# Fitting a nanobody to a helix-turn-helix domain

How does a protein grip a surface that is partly greasy and partly polar? This site, on a helix-turn-helix domain protein from Eubacteriales, posed that problem, with hydrophobic side chains beside exposed backbone groups and an acidic residue.

The target: MKIKQDKRRFDFHDIGLAIKRAREASGMTQEQLAYIVDRAPRTIMYNENDGQHPSLNTFYQMVTMFDISVDQYFYPSKNKGTIP

The starting nanobody: QVQLVESGGGLVQTGGSLRLSCAASGRTFSRLGMGWFRQAPGKEREFVSSINSGGLYTFYANSVKGRFTISRDNAKNTVYLQMNSLKAEDTAVYYCAATSGPPYFALNEGNYDYWGQGTQVTVSS

Numbering runs sequentially along each chain, and every swap was in the binder. All structures and binding effects were computed, and would need experiments to confirm them. Each design was compared with the template, the best design up to then.

## Tyr104 to Lys, Leu107 to Lys

With two lysines in CDR3, predicted affinity fell sharply. Tyr104 had rested against target Asp67, while Leu107 had touched target Met28 and shared a backbone hydrogen bond with target Ser26. No reliable pose emerged, and neither swap could be singled out.

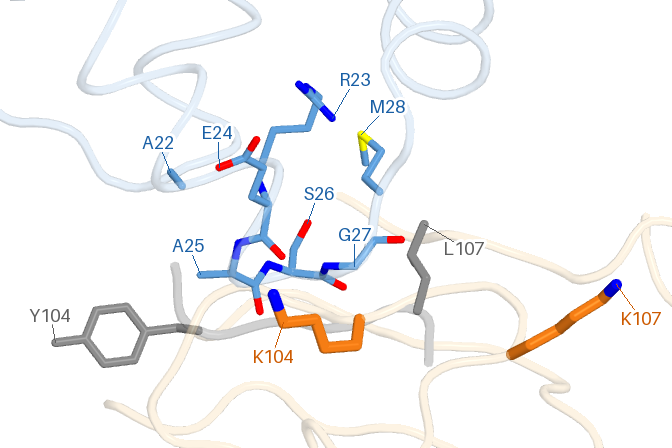
Lys104 and Lys107 overlaid on the earlier pose near target Ala22 to Met28, with old side chains gray, new ones orange and target residues blue. Each close-up shows one of several predicted models, with close polar atoms joined by dashes; only those that persist from model to model count as bonds in the text.

## Phe59 to Trp, Leu107 to Lys

Pairing a larger CDR2 ring with Lys107 reduced predicted binding. Both original side chains had touched target Met28, and Phe59 also reached target Ile36. Disturbing that patch may have mattered, but the pose was too uncertain to tell.

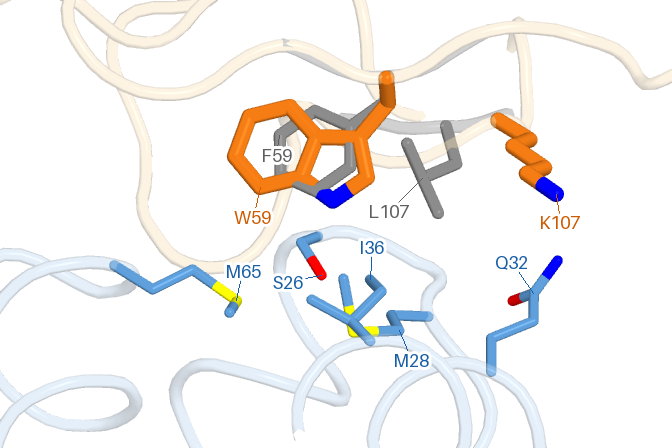
Trp59 and Lys107 overlaid on the earlier pose near target Ser26, Met28 and Ile36.

## Tyr104 to Gly

Removing this ring improved the modelled interface. Gly104 gave up the packing on target Asp67 and only grazed target Phe66. Binder Asn52 gained a hydrogen bond to the backbone of target Met65, although binder Tyr57 lost one to target Gln61. Perhaps glycine let the loops resettle. This became the template.

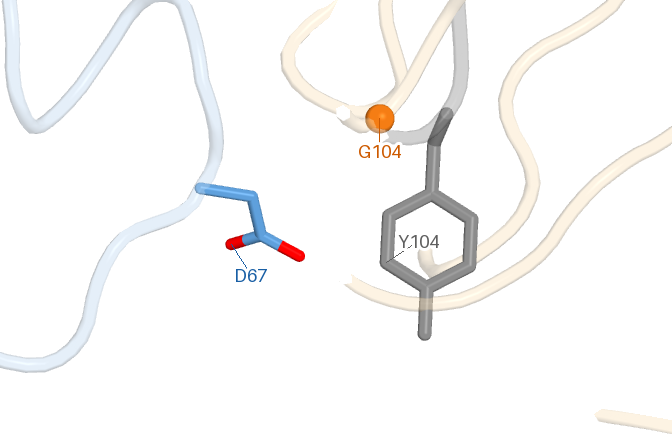
Tyr104 to Gly beside target Asp67.

## Leu32 to Ala, Gly104 to Lys, Leu107 to Lys

These three swaps were computed to be strongly unfavorable. Leu32, in CDR1, had made no lasting contact, Gly104 very little, and Leu107 had again leaned on target Met28. With no dependable pose, the cause stayed open.

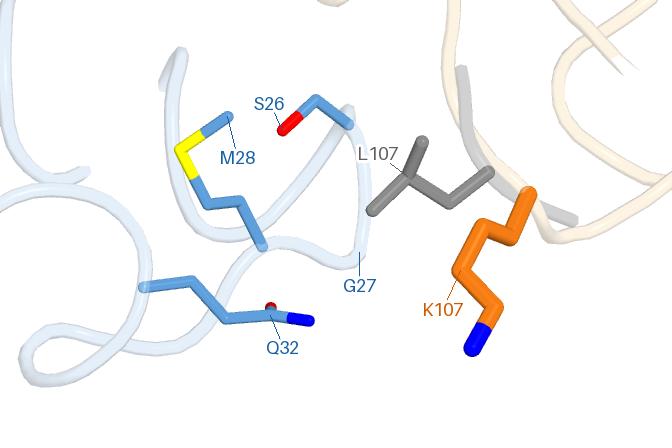
Lys107 overlaid on the earlier pose near target Ser26, Gly27, Met28 and Gln32.

## Phe59 to Trp, Leu107 to Lys, with Gly104

On the Gly104 template, this pair raised predicted affinity. The pose shifted: Trp59 kept target Met28 and traded Ile36 for Met65, while Lys107 made no steady contact. Binder Ser53 gained hydrogen bonds to target Asp67. The same pair had done worse alongside Tyr104, so its effect depended on that position. Both swaps were carried forward.

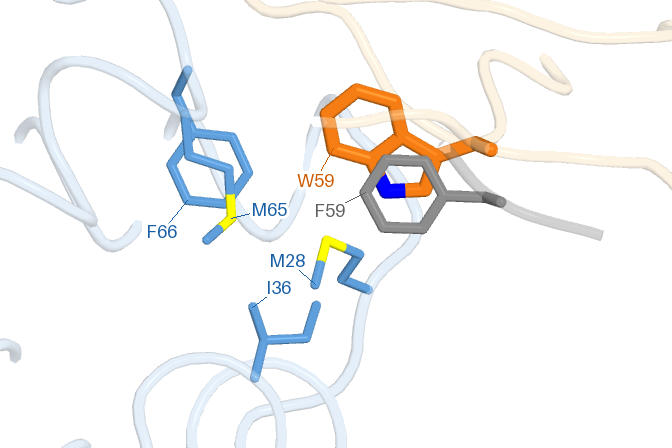
Phe59 to Trp among target Met28, Ile36, Met65 and Phe66.

## Pro102 to Val, Asn108 to Arg

The modelled interface deteriorated badly with these CDR3 swaps. Pro102 had packed against target Ala22 and Phe66, but valine held neither. Arg108 merely brushed target Ala25, where asparagine had had no steady partner, and binder Phe105 lost its backbone bond to target Ser26.

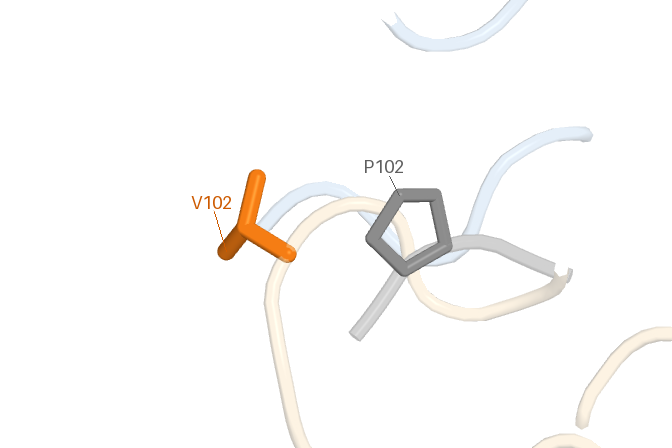
Pro102 to Val, with the old binder overlaid on the new pose and no target residue close enough to draw.

## Leu32 to Asn, Phe105 to Thr

Two polar replacements reduced predicted binding. Position 32 skimmed target Asp67 before and after. Thr105 hydrogen-bonded to target Ser26 but lacked the phenylalanine's packing on target Gly27 and Met28, suggesting that a small polar group poorly replaced the ring.

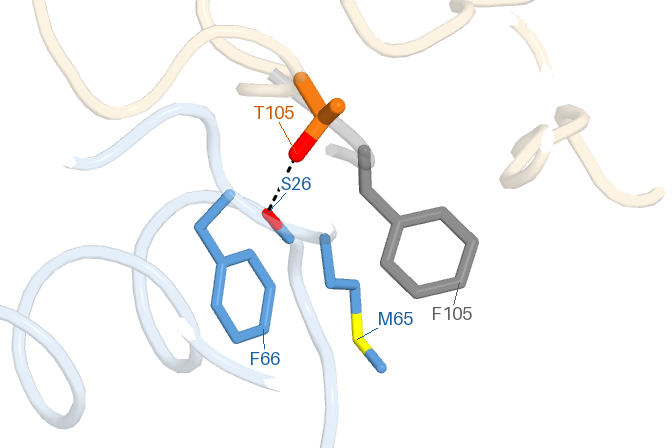
Phe105 to Thr near target Ser26, Met65 and Phe66, with the old binder overlaid on the new pose.

## Ser53 to Asn, Pro103 to Leu, Gly104 to Gln

Enlarging these three residues made predicted affinity fall steeply. Ser53 had hydrogen-bonded to target Asp67, Pro103 had lain against target Phe66 and Asp67, and Gly104 had grazed target Ser26. Crowding was plausible, but no trustworthy pose showed it.

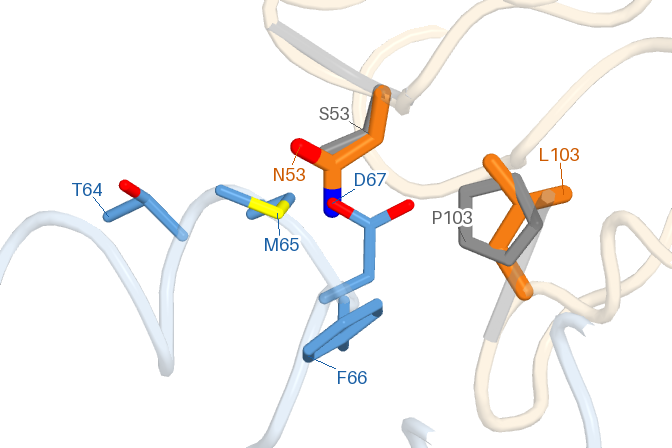
Leu103 and Asn53 overlaid on the earlier pose near target Thr64 to Asp67.

## Tyr57 to Met, Phe105 to Gln

Replacing both aromatics was computed to be highly unfavorable. Tyr57 had covered target Ile36 and Met65, and Phe105 target Gly27 and Met28. The binder found no convincing placement, perhaps because flexible chains covered this surface less well than flat rings.

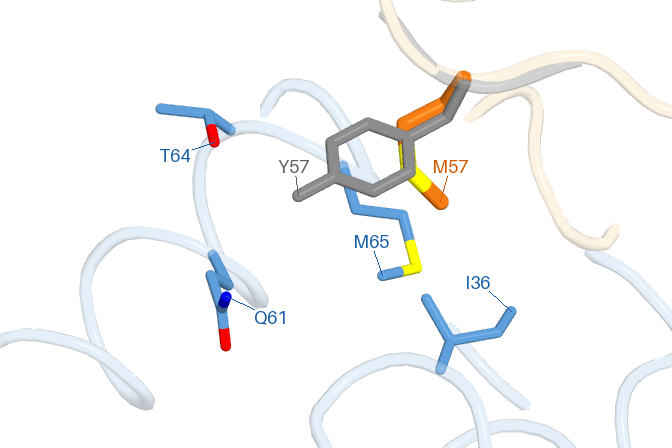
Met57 overlaid on the earlier pose near target Ile36, Gln61, Thr64 and Met65.

## Pro102 to Val

Made alone, this swap greatly reduced predicted binding. The proline's contacts with target Ala22 and Phe66 vanished again, and binder Phe105 left target Met28. Proline restrains the backbone, so on this template it may have held CDR3 in place.

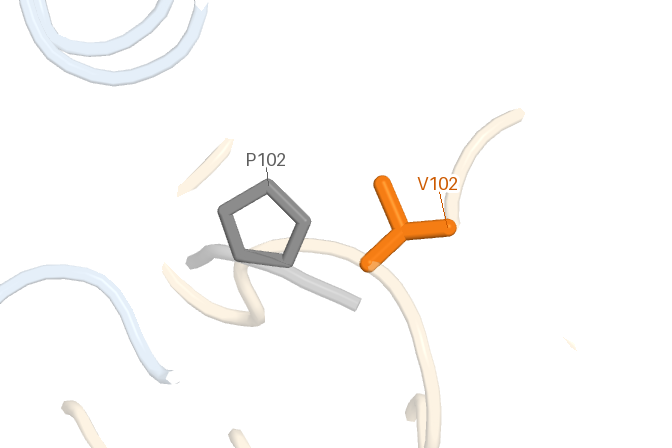
Pro102 to Val, with the old binder overlaid on the new pose and no target residue within drawing range.

## Leu32 to Asn, Pro103 to His

Here the modelled interface deteriorated severely. Leu32 had had only slight contact with target Asp67, whereas Pro103 had nestled against it and target Phe66. Histidine may have fitted poorly there, though neither swap was isolated and the pose was unresolved.

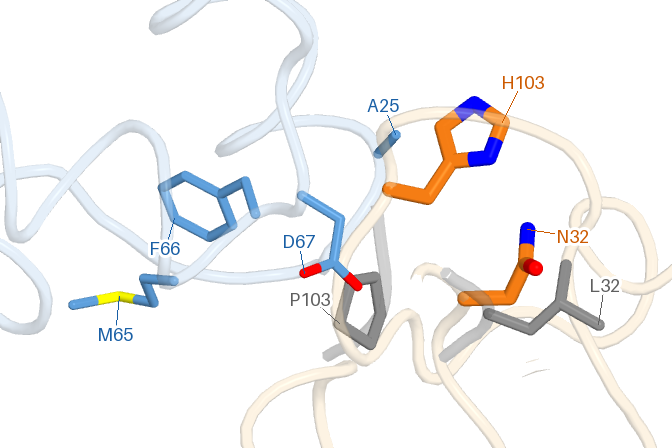
His103 and Asn32 overlaid on the earlier pose near target Ala25, Met65, Phe66 and Asp67.

## Pro102 to Val, Ala106 to Ser

With these two swaps, predicted affinity rose. Ala106 had scarcely reached target Ser26, but serine packed against it and hydrogen-bonded to its backbone. In a shifted pose, Val102 met target Ile68 instead of Ala22 and Phe66. Since valine alone had fared badly, Ser106 made the difference, probably by giving the loop another anchor. Both entered the template.

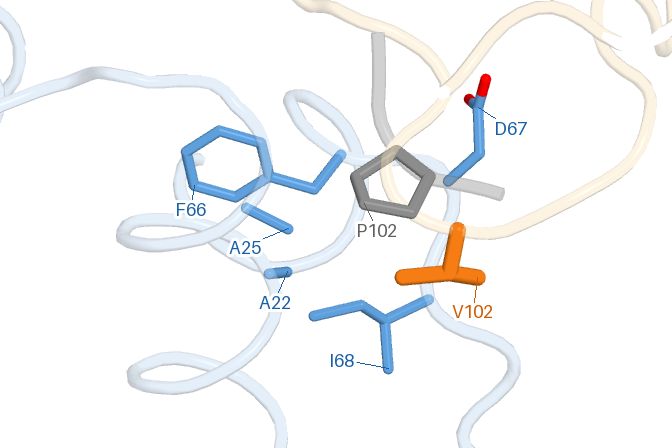
Pro102 to Val near target Ala22, Phe66, Asp67 and Ile68.

## Gly104 to Glu, Phe105 to Gly

Predicted binding was drastically reduced by this pair. Gly104 had shared a backbone hydrogen bond with target Phe66, and Phe105 now lay on target Met28, Met65 and Phe66. No credible pose remained. Losing the ring, or bringing an acid near target Asp67, could each have contributed.

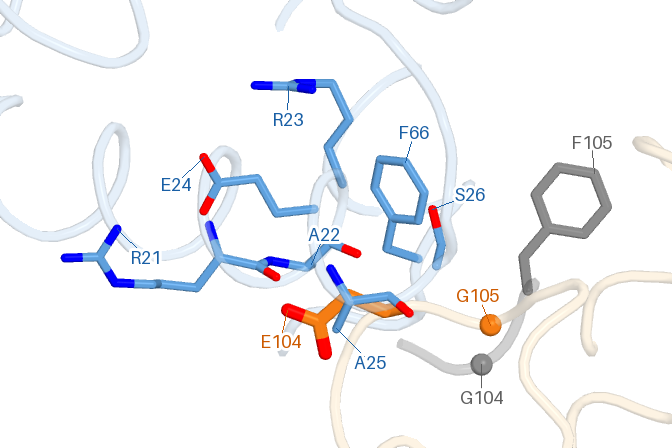
Glu104 and Gly105 overlaid on the earlier pose near target Arg21 to Ser26 and Phe66.

## Ser53 to Arg, Tyr57 to Gln

These CDR2 swaps were computed to be very unfavorable. Ser53 had hydrogen-bonded to target Asp67, and Tyr57 had packed on target Ile36 and Met65. Arginine might have paired with the aspartate, but no reliable pose formed, possibly because glutamine suited the hydrophobic patch poorly.

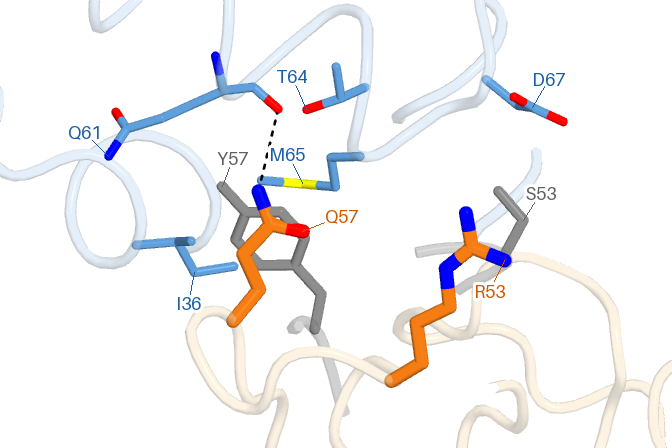
Gln57 and Arg53 near target Ile36, Met65 and Asp67.

## Thr99 to Ile, Gly104 to Lys, Gly110 to Glu

The modelled interface improved with these three CDR3 swaps. Lys104 kept the backbone bond to target Phe66 and added packing and a salt bridge with target Asp67, which lost its bond to binder Ser53. Positions 99 and 110 made no steady contact before or after. Charge pairing was a plausible explanation, but it was not isolated, and Lys104 had appeared in two poorer designs. All three were kept.

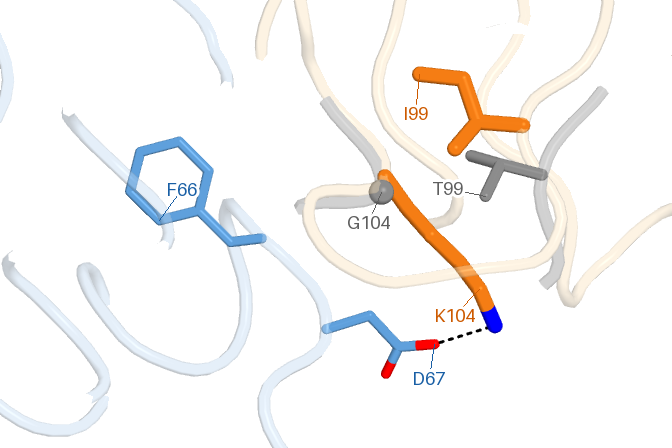
Gly104 to Lys and Thr99 to Ile, with target Phe66 and Asp67.

## Pro103 to Asp

This single swap sent predicted affinity far down. Pro103 had sat among target Ala22, Ala25, Ser26 and Phe66. Aspartate gave no dependable pose, probably because it removed a rigid ring and put charge in a largely nonpolar niche.

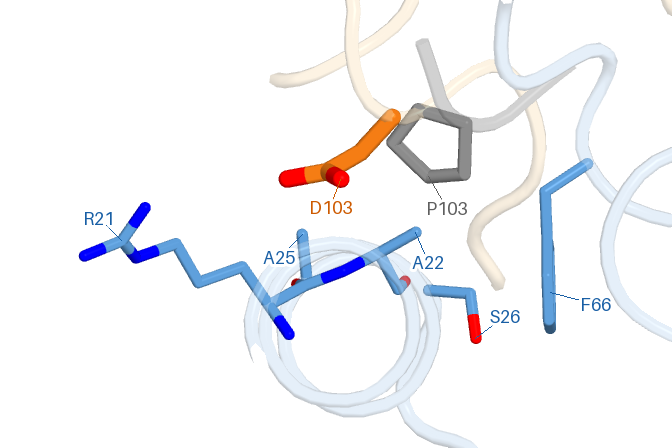
Asp103 overlaid on the earlier pose near target Arg21, Ala22, Ala25, Ser26 and Phe66.

## What the predictions favored

The best design carried Trp59, Ile99, Val102, Lys104, Ser106, Lys107 and Glu110. Its modelled interface was confidently placed, and its predicted binding was greatly improved over the start.

Its sequence: QVQLVESGGGLVQTGGSLRLSCAASGRTFSRLGMGWFRQAPGKEREFVSSINSGGLYTWYANSVKGRFTISRDNAKNTVYLQMNSLKAEDTAVYYCAAISGVPKFSKNEENYDYWGQGTQVTVSS

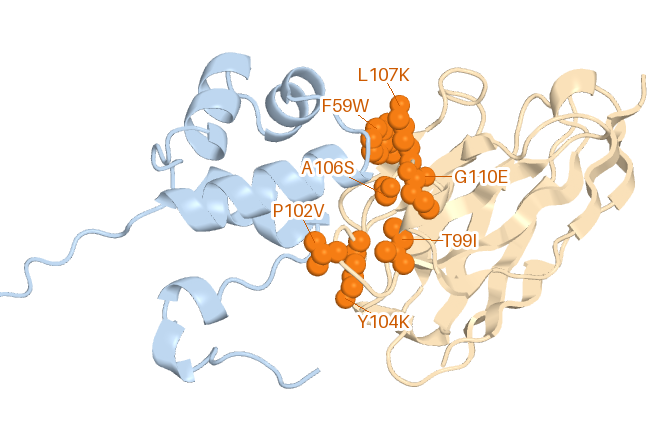
The whole complex, with the target pale blue, the binder pale orange and changed side chains as orange spheres.

The predictions favored aromatic rings at binder positions 57, 59 and 105, covering target Met28, Ile36, Met65 and Phe66, with compact Pro103 against the target's Ala22 to Ser26 stretch. Around that core, binder Ser106, Lys107 and Asn108 hydrogen-bonded to the target backbone at Ala25 and Ser26, and binder Asn52 did so at Thr64 and Met65. Binder Arg31 and Lys104 supplied positive partners for target Asp67.

The models argued against replacing Pro103, stripping the rings from 57 or 105, or using Val102 without Ser106, although the evidence on the rings came from combined swaps. Above all, they favored judging each swap alongside its neighbors.